Researcher: The target is a DUF4442 domain-containing protein, or possibly one domain of it: MSQLNFISRSLAPLQALPSFLRTRAQSVLFQRMVPFTGTAGIQFDEVSSDRVALRLANGRRVRNHIGGVHAAAAGLLAETATGFVVAVNLPDDKLPLLRSMKIDYKRRAQGGLRAVATLTPEQRQSFLDQPKGDVAVAVTVTDESGASPMECEFVWAWVTKGV

The starting design is a 69-residue minibinder: DDEDETEEILHEVAEEWGRILYPNEDVDVEVELVIEDDDDDDGRRATITITFNLSNGETPVFTFVDPLN

The predicted pose of the binder on its target:
């Protein structure tokens, strides 16, 4: 699946870079596509055909009134992770659309957050086989304590352009 | 094209890196991306070359090669 679209073709040569440059280059690529991710300070740890791992530091721009990561920024992190793992896998003639999200905030986050979104081989194949559809993207958000302060459900749809 | 977009991104990242490495210099950055097949070997190779042209006259060069992980 690694050369399906502009995103995956742009990501492939970045694997030559050492990790500190690679993650910055990946972040710049996605910031050009979705500038809001740069405003929030979202950084990419890993991008592959079936996995996206992102970080969000508990920086001043995303801090709530009690010193933790703002709930909206945590939601953006999970949305970004799930959206990009889909976008890396969609052929150029298809558009991803967020259909729904549910977020259940369980506890106060400690420090920054890390989101990991994944796709199954079957989900990835459906992007190729179907002109439109949807997928519930698995995502886990953890804080610096190692616990998960929120439970998430993100459903992404796709449609073929010009339909 | 896709390689041109990748070189633009690499140039931006290399400029940021150059400001960190050489904070007291004026830095002009050149980036080259080459993707090629090895003769008689399997697989593709990506080579990224970053050249920093420093105001002190030195030109440090960094080369990164990916034999497909």
């Amino acid at each position: 699946m690694s050369q399906l679209n502009f995103i995956s073709r742009s990501l492939a040569p970045l694997q030559a870079l050492p990790s500190f440059l690679r993650t910055r280059a990946q972040s710049v690529l996605f910031q050009r596509m979705v500038p809001f991710t740069g405003t929030a300070g979202i950084q990419f740890d890993e991008v592959s055909s079936d996995r996206v791992a992102l970080r969000l530091a508990n920086g001043r721009r995303v801090r709530n009134h009690i010193g933790g990561v703002h709930a909206a920024a945590a939601g953006l992190l999970a949305e970004t992770a799930t959206g990009f793992v889909v976008a890396v896998n969609l052929p150029d003639d298809k558009l991803p659309l967020l259909r729904s999200m549910k977020i259940d905030y369980k506890r106060r986050a400690q420090g920054g957050l890390r989101a990991v979104a994944t796709l199954t081989p079957e989900q990835r194949q459906s992007f190729l086989d179907q002109p439109k559809g949807d997928v519930a993207v698995a995502v886990t958000v953890t804080d610096e304590s190692g616990a998960s302060p929120m439970e998430c459900e993100f459903v992404w749809a796709w449609v073929t352009k010009g339909v | 094209d896709d390689e041109d977009e990748t070189e633009e991104i690499l140039h931006e990242v290399a400029e940021e890196w150059g400001r960190i490495l050489y904070p007291n210099e004026d830095v002009d950055v050149e980036v080259e991306l080459v993707i090629e097949d090895d003769d008689d070997d399997d697989g593709r190779r990506a080579t990224i070359t970053i050249t920093f042209n420093l105001s002190n006259g030195e030109t440090p060069v960094f080369t990164f090669v990916d034999p497909l992980n």

Where do they meet?

Modeller: The binder's first helix and three strands face a mostly helical patch near the target's N-terminus, where hydrophobic residues lie alongside Arg9, Arg24 and Arg32. All structures and binding effects here are computed, not measured.

Researcher: The first round changes the binder's aspartate 2 to lysine and glutamate 16 to aspartate. These helix residues form salt bridges with target Arg9 and Arg24 respectively, and Asp2 also touches target Phe6. Does predicted binding improve?

Modeller: No, it declines, and no reliable pose emerges. Lysine may repel Arg9, or the shorter aspartate may struggle to reach Arg24.

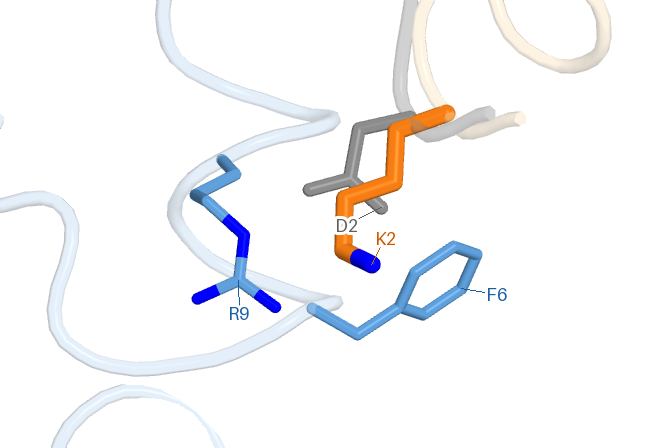
Aspartate 2 to lysine near target Phe6 and Arg9, with the old side chain gray, the new one orange and target residues blue. Throughout, dashed lines are the polar contacts of just the one model drawn; only those that persist from model to model count as bonds in the text.

Researcher: On strand 2, take arginine 44 to glutamine, alanine 46 to arginine and isoleucine 48 to glutamate. The originals graze target Gln3, rest on Pro13 and rest on Leu17, respectively. True or false: predicted binding weakens.

Modeller: True, and the pose is uncertain. Placing charges against a nonpolar surface is plausibly costly, though no substitution can be singled out.

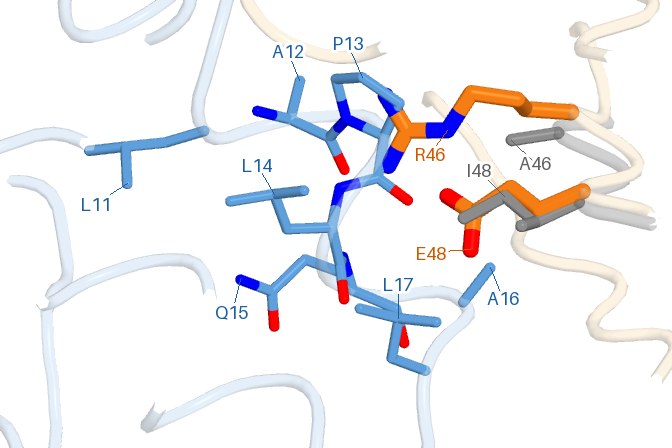
Isoleucine 48 to glutamate and alanine 46 to arginine, overlaid on the earlier pose near target Pro13 and Leu17.

Researcher: Helix residue Val13 lies against target Arg24, Ala25 and Val28. Is the binder predicted to bind better with valine 13 to glutamate?

Modeller: No, worse, with no dependable pose. Despite the nearby arginine, this spot probably buries the carboxylate, which sheds water reluctantly.

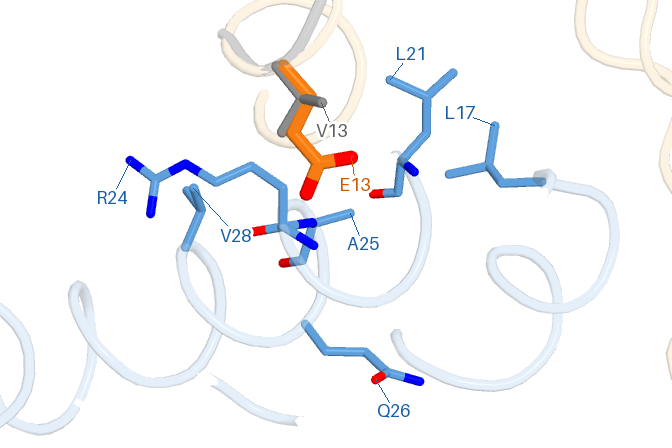
Valine 13 to glutamate, overlaid on the earlier pose near target Arg24, Ala25 and Val28.

Researcher: Next come aspartate 2 to tyrosine, glutamate 12 to tryptophan and leucine 33 to methionine. Asp2 pairs with target Arg9, Glu12 meets target Val28 and Arg32, and Leu33, on strand 1, touches target Pro13. Does modelled binding improve?

Modeller: No, it declines, and the placement is unreliable. Trading two salt bridges for bulky rings may be responsible.

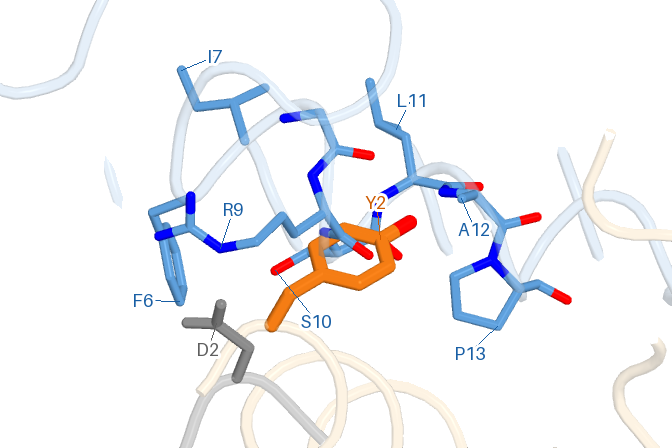
Aspartate 2 to tyrosine, overlaid on the earlier pose near target Phe6 and Arg9.

Researcher: Try glutamate 5 to lysine, leucine 10 to phenylalanine and leucine 33 to valine. On the target, Glu5 touches Phe6 and pairs with Arg32, Leu10 meets Leu14 and Leu17, and Leu33 meets Pro13. True or false: predicted binding is looser.

Modeller: True, and no convincing pose appears. Lysine could repel Arg32, phenylalanine could crowd the leucines, or valine could fall short of Pro13.

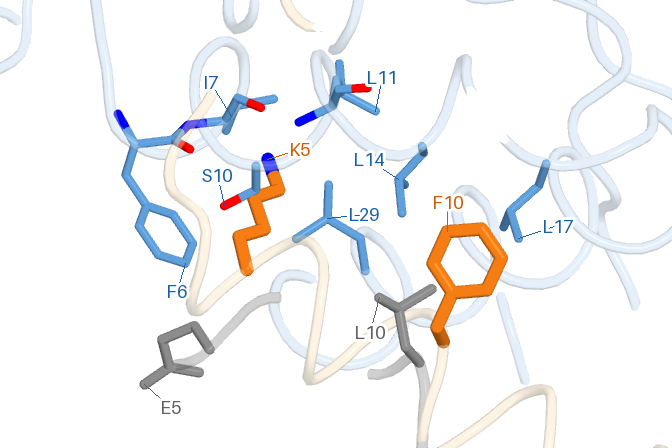
Leucine 10 to phenylalanine and glutamate 5 to lysine, overlaid on the earlier pose near target Phe6, Leu14 and Leu17.

Researcher: Is predicted binding better with aspartate 2 to glutamate alone, at the position touching target Phe6 and Arg9?

Modeller: Yes, better, and this becomes the working design. The contacts are unchanged, so they don't explain the gain. Glutamate's longer reach or greater helix preference may help.

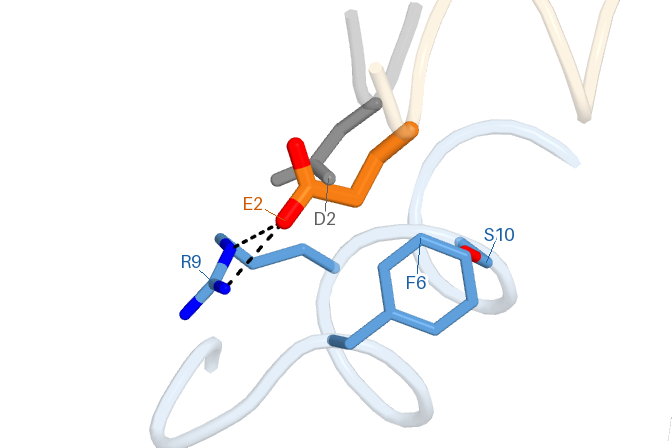
Aspartate 2 to glutamate near target Phe6, Arg9 and Ser10.

Researcher: Now take threonine 6 to valine, glutamate 8 to aspartate and, on strand 3, aspartate 66 to lysine. The originals contact target Pro13, Arg32 and Ala16, respectively. Does predicted binding improve on the working design?

Modeller: Yes, greatly, and all three are kept. Val6 rests on target Ser10, Asp8 retains the Arg32 salt bridge, and Lys66 lies along target Gln15 and Ala16. Elsewhere, binder Glu5 leaves target Phe6, and binder Arg44 loses a hydrogen bond to target Gln3. Better nonpolar packing by valine and lysine's long stem may contribute, but the credit is shared.

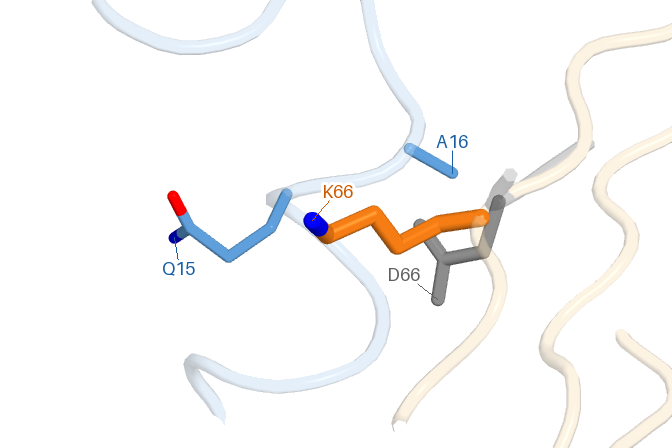
Aspartate 66 to lysine near target Gln15 and Ala16.

Researcher: Consider glutamate 5 to tyrosine with isoleucine 9 to tryptophan. Glu5 pairs with target Arg32, while Ile9 nestles among target Ala25, Val28, Leu29 and Arg32. True or false: predicted binding weakens.

Modeller: True, sharply, and there is no trustworthy pose. Tryptophan may be too large for that niche, though tyrosine's part is unresolved.

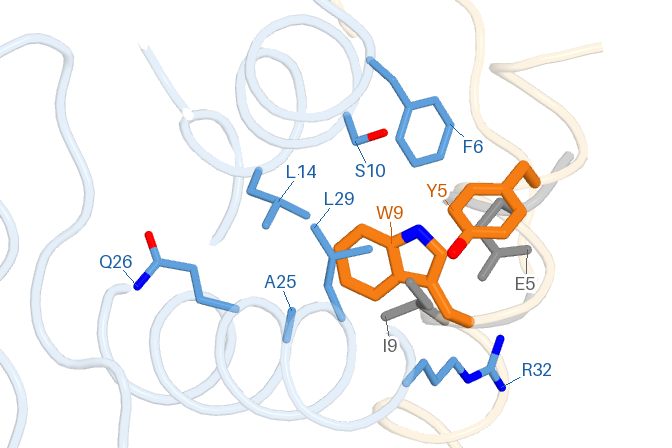
Isoleucine 9 to tryptophan and glutamate 5 to tyrosine near target Phe6, Ala25, Leu29 and Arg32.

Researcher: Glu2 touches target Phe6 and pairs with Arg9. Is modelled binding better with glutamate 2 to valine?

Modeller: No, about the same, so glutamate stays. Valine loses the salt bridge but touches target Phe6, Arg9 and Ser10, suggesting packing can stand in for charge here.

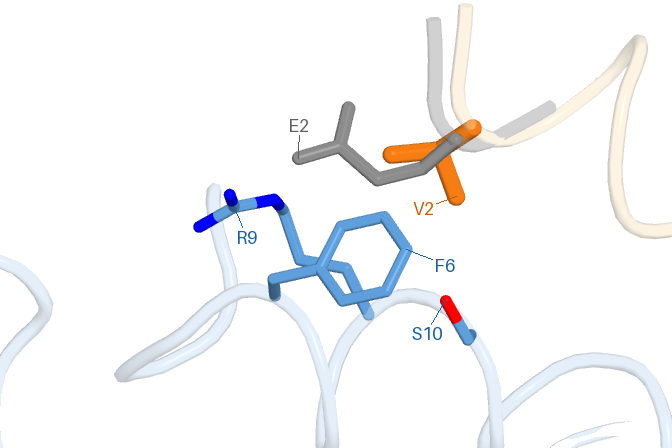
Glutamate 2 to valine near target Phe6, Arg9 and Ser10.

Researcher: Does predicted binding improve with isoleucine 9 to phenylalanine alone, among target Ala25, Val28, Leu29 and Arg32?

Modeller: No, it declines steeply, leaving the pose in doubt. Both side chains are hydrophobic, so shape probably matters: a rigid ring may not fit between these helices.

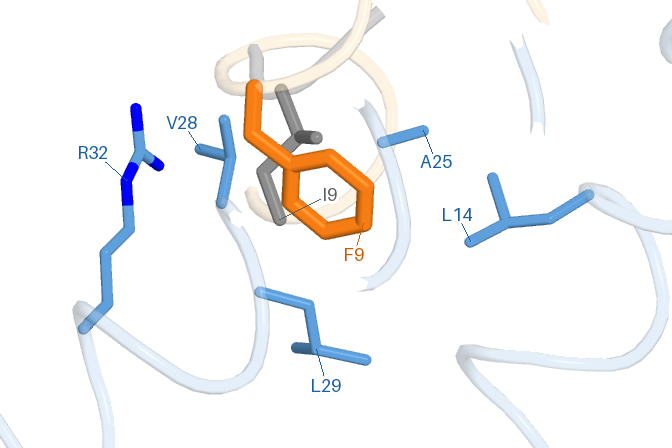
Isoleucine 9 to phenylalanine near target Ala25, Val28, Leu29 and Arg32.

Researcher: Take glutamate 2 to glutamine, isoleucine 9 to leucine and isoleucine 48 to leucine. The originals meet target Arg9, the niche by Val28, and Leu17, respectively. True or false: predicted binding is looser.

Modeller: True, much looser, with no credible pose. Since valine is tolerated at position 2, lost charge seems an insufficient explanation. Leucine's different branching may fit poorly at 9 or 48.

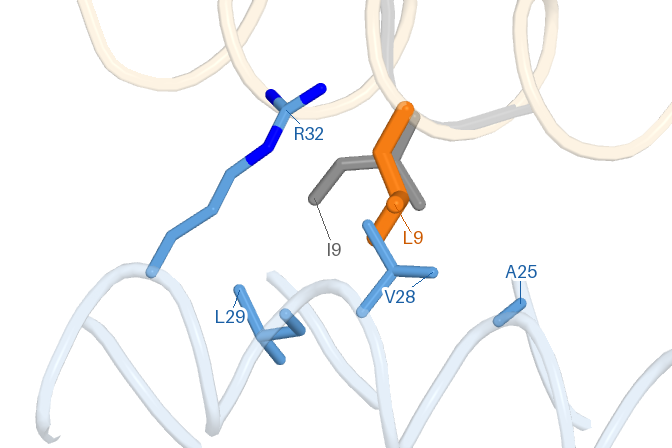
Isoleucine 9 to leucine, overlaid on the earlier pose near target Ala25, Val28, Leu29 and Arg32.

Researcher: Glu12 pairs with target Arg32, and Val65 on strand 3 brushes target Ala16. Is predicted binding better with glutamate 12 to aspartate and valine 65 to leucine?

Modeller: No, about the same, and neither is kept. Both contacts persist, so either acid apparently reaches the arginine.

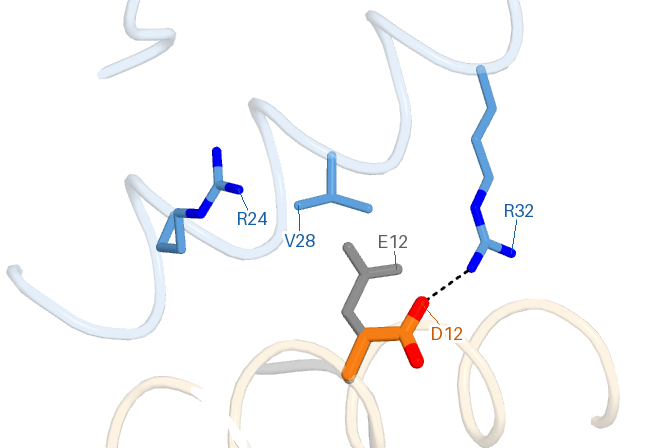
Glutamate 12 to aspartate near target Arg24, Val28 and Arg32.

Researcher: In the helix, try glutamate 5 to phenylalanine and leucine 21 to lysine. Glu5 pairs with target Arg32, while the binder's Leu21 has no consistent target contact. Does predicted binding improve?

Modeller: Yes, it improves, and both join the working design. Phe5 settles against target Phe6, Ser10, Leu29 and Arg32, while Lys21 makes no lasting contact. Binder Val6 gains target Pro13, Arg44 regains its hydrogen bond to target Gln3, and Asp8 loses its salt bridge. The ring's broad packing is a plausible cause, though it isn't isolated.

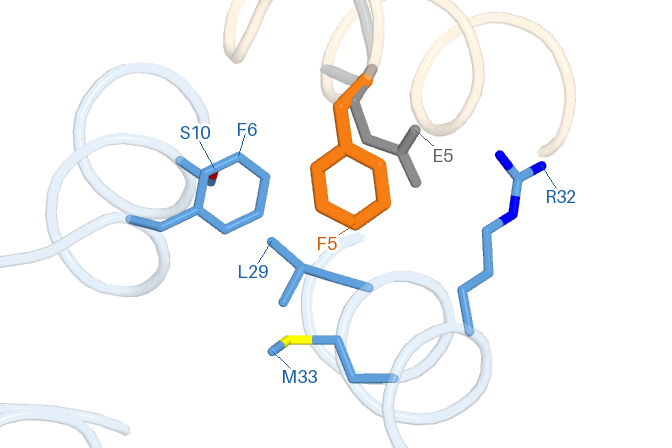
Glutamate 5 to phenylalanine near target Phe6, Ser10, Leu29, Arg32 and Met33.

Researcher: Asp8 now only grazes target Arg32. True or false: aspartate 8 to glutamate weakens predicted binding.

Modeller: False; it is roughly equal, so aspartate stays. The salt bridge returns but seems to add little, perhaps because binder Glu12 already pairs with that arginine.

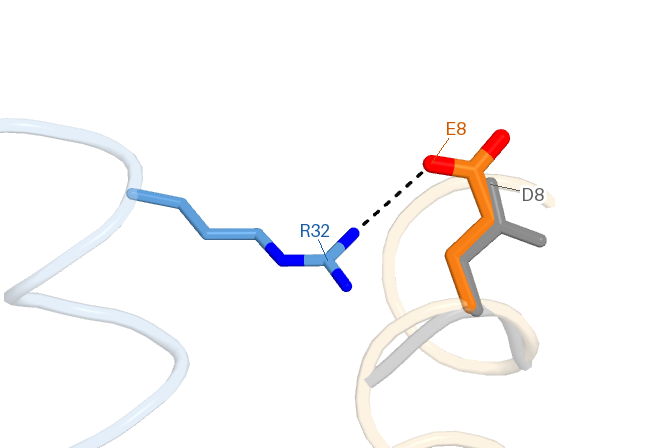
Aspartate 8 to glutamate near target Arg32.

Researcher: Is modelled binding better with aspartate 8 to threonine, again beside target Arg32, plus asparagine 69 to valine, at a loop position without a regular contact?

Modeller: No, about the same, and neither is adopted. Thr8 hydrogen-bonds to Arg32, including through a backbone contact, and Val69 brushes target Met1. Both positions look peripheral.

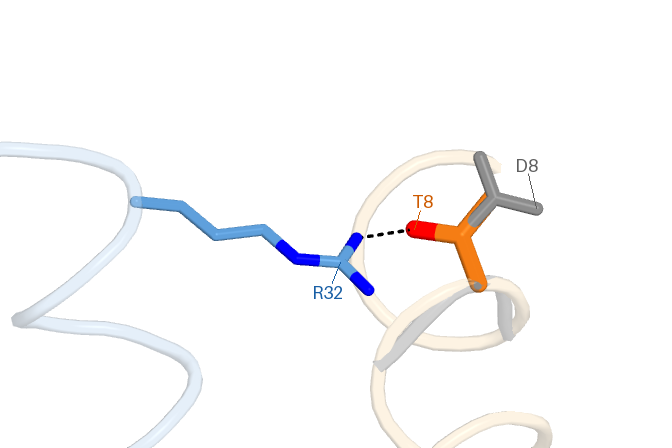
Aspartate 8 to threonine near target Arg32.

Researcher: Take tryptophan 17 to methionine with valine 65 to leucine. Helix residue Trp17 covers target Phe20 and Leu21, and Val65 skims target Ala16. Does predicted binding improve?

Modeller: No, it declines. Met17 reaches only Leu21, Leu65 still skims Ala16, and binder Phe64 loses that alanine. Leu65 was tolerated in an earlier round, so losing the broad tryptophan ring is the likelier cause.

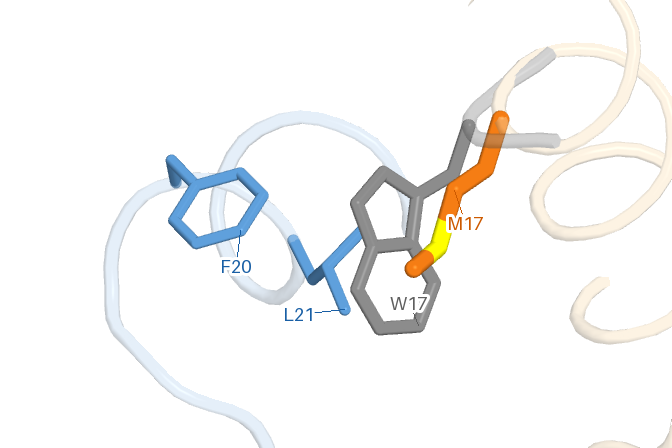
Tryptophan 17 to methionine near target Phe20 and Leu21.

Researcher: Which design is best overall?

Modeller: The one carrying Glu2, Phe5, Val6, Asp8, Lys21 and Lys66. It has a confidently modelled interface and is predicted to bind far better than the start: DEEDFVEDILHEVAEEWGRIKYPNEDVDVEVELVIEDDDDDDGRRATITITFNLSNGETPVFTFVKPLN

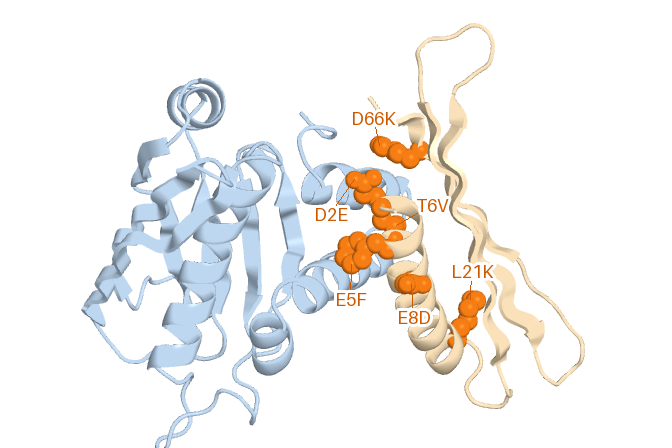
The final complex, with the target pale blue, the binder pale orange and side chains differing from the start as orange spheres.

Researcher: What does this target want from a binder?

Modeller: The predictions favor a closely fitted hydrophobic helix face: isoleucine at binder position 9, valine at 13, leucine at 10 and a broad ring at 17. Phe5, Val6 and Lys66 accompany gains, though each arrives with other substitutions. On the strands, nonpolar Leu33, Ala46, Ile48 and Phe64 cover the target's Pro13 to Leu21 stretch.

Around that core, acids at binder positions 2, 12 and 16 meet target Arg9, Arg32 and Arg24, although valine serves about as well as glutamate at 2, and position 8 is permissive. The predictions most clearly disfavor a ring at 9 and an acid at 13. Grouped substitutions also caution against lysines facing the target's arginines, charges on the strands' nonpolar contacts, and assuming leucine can replace isoleucine.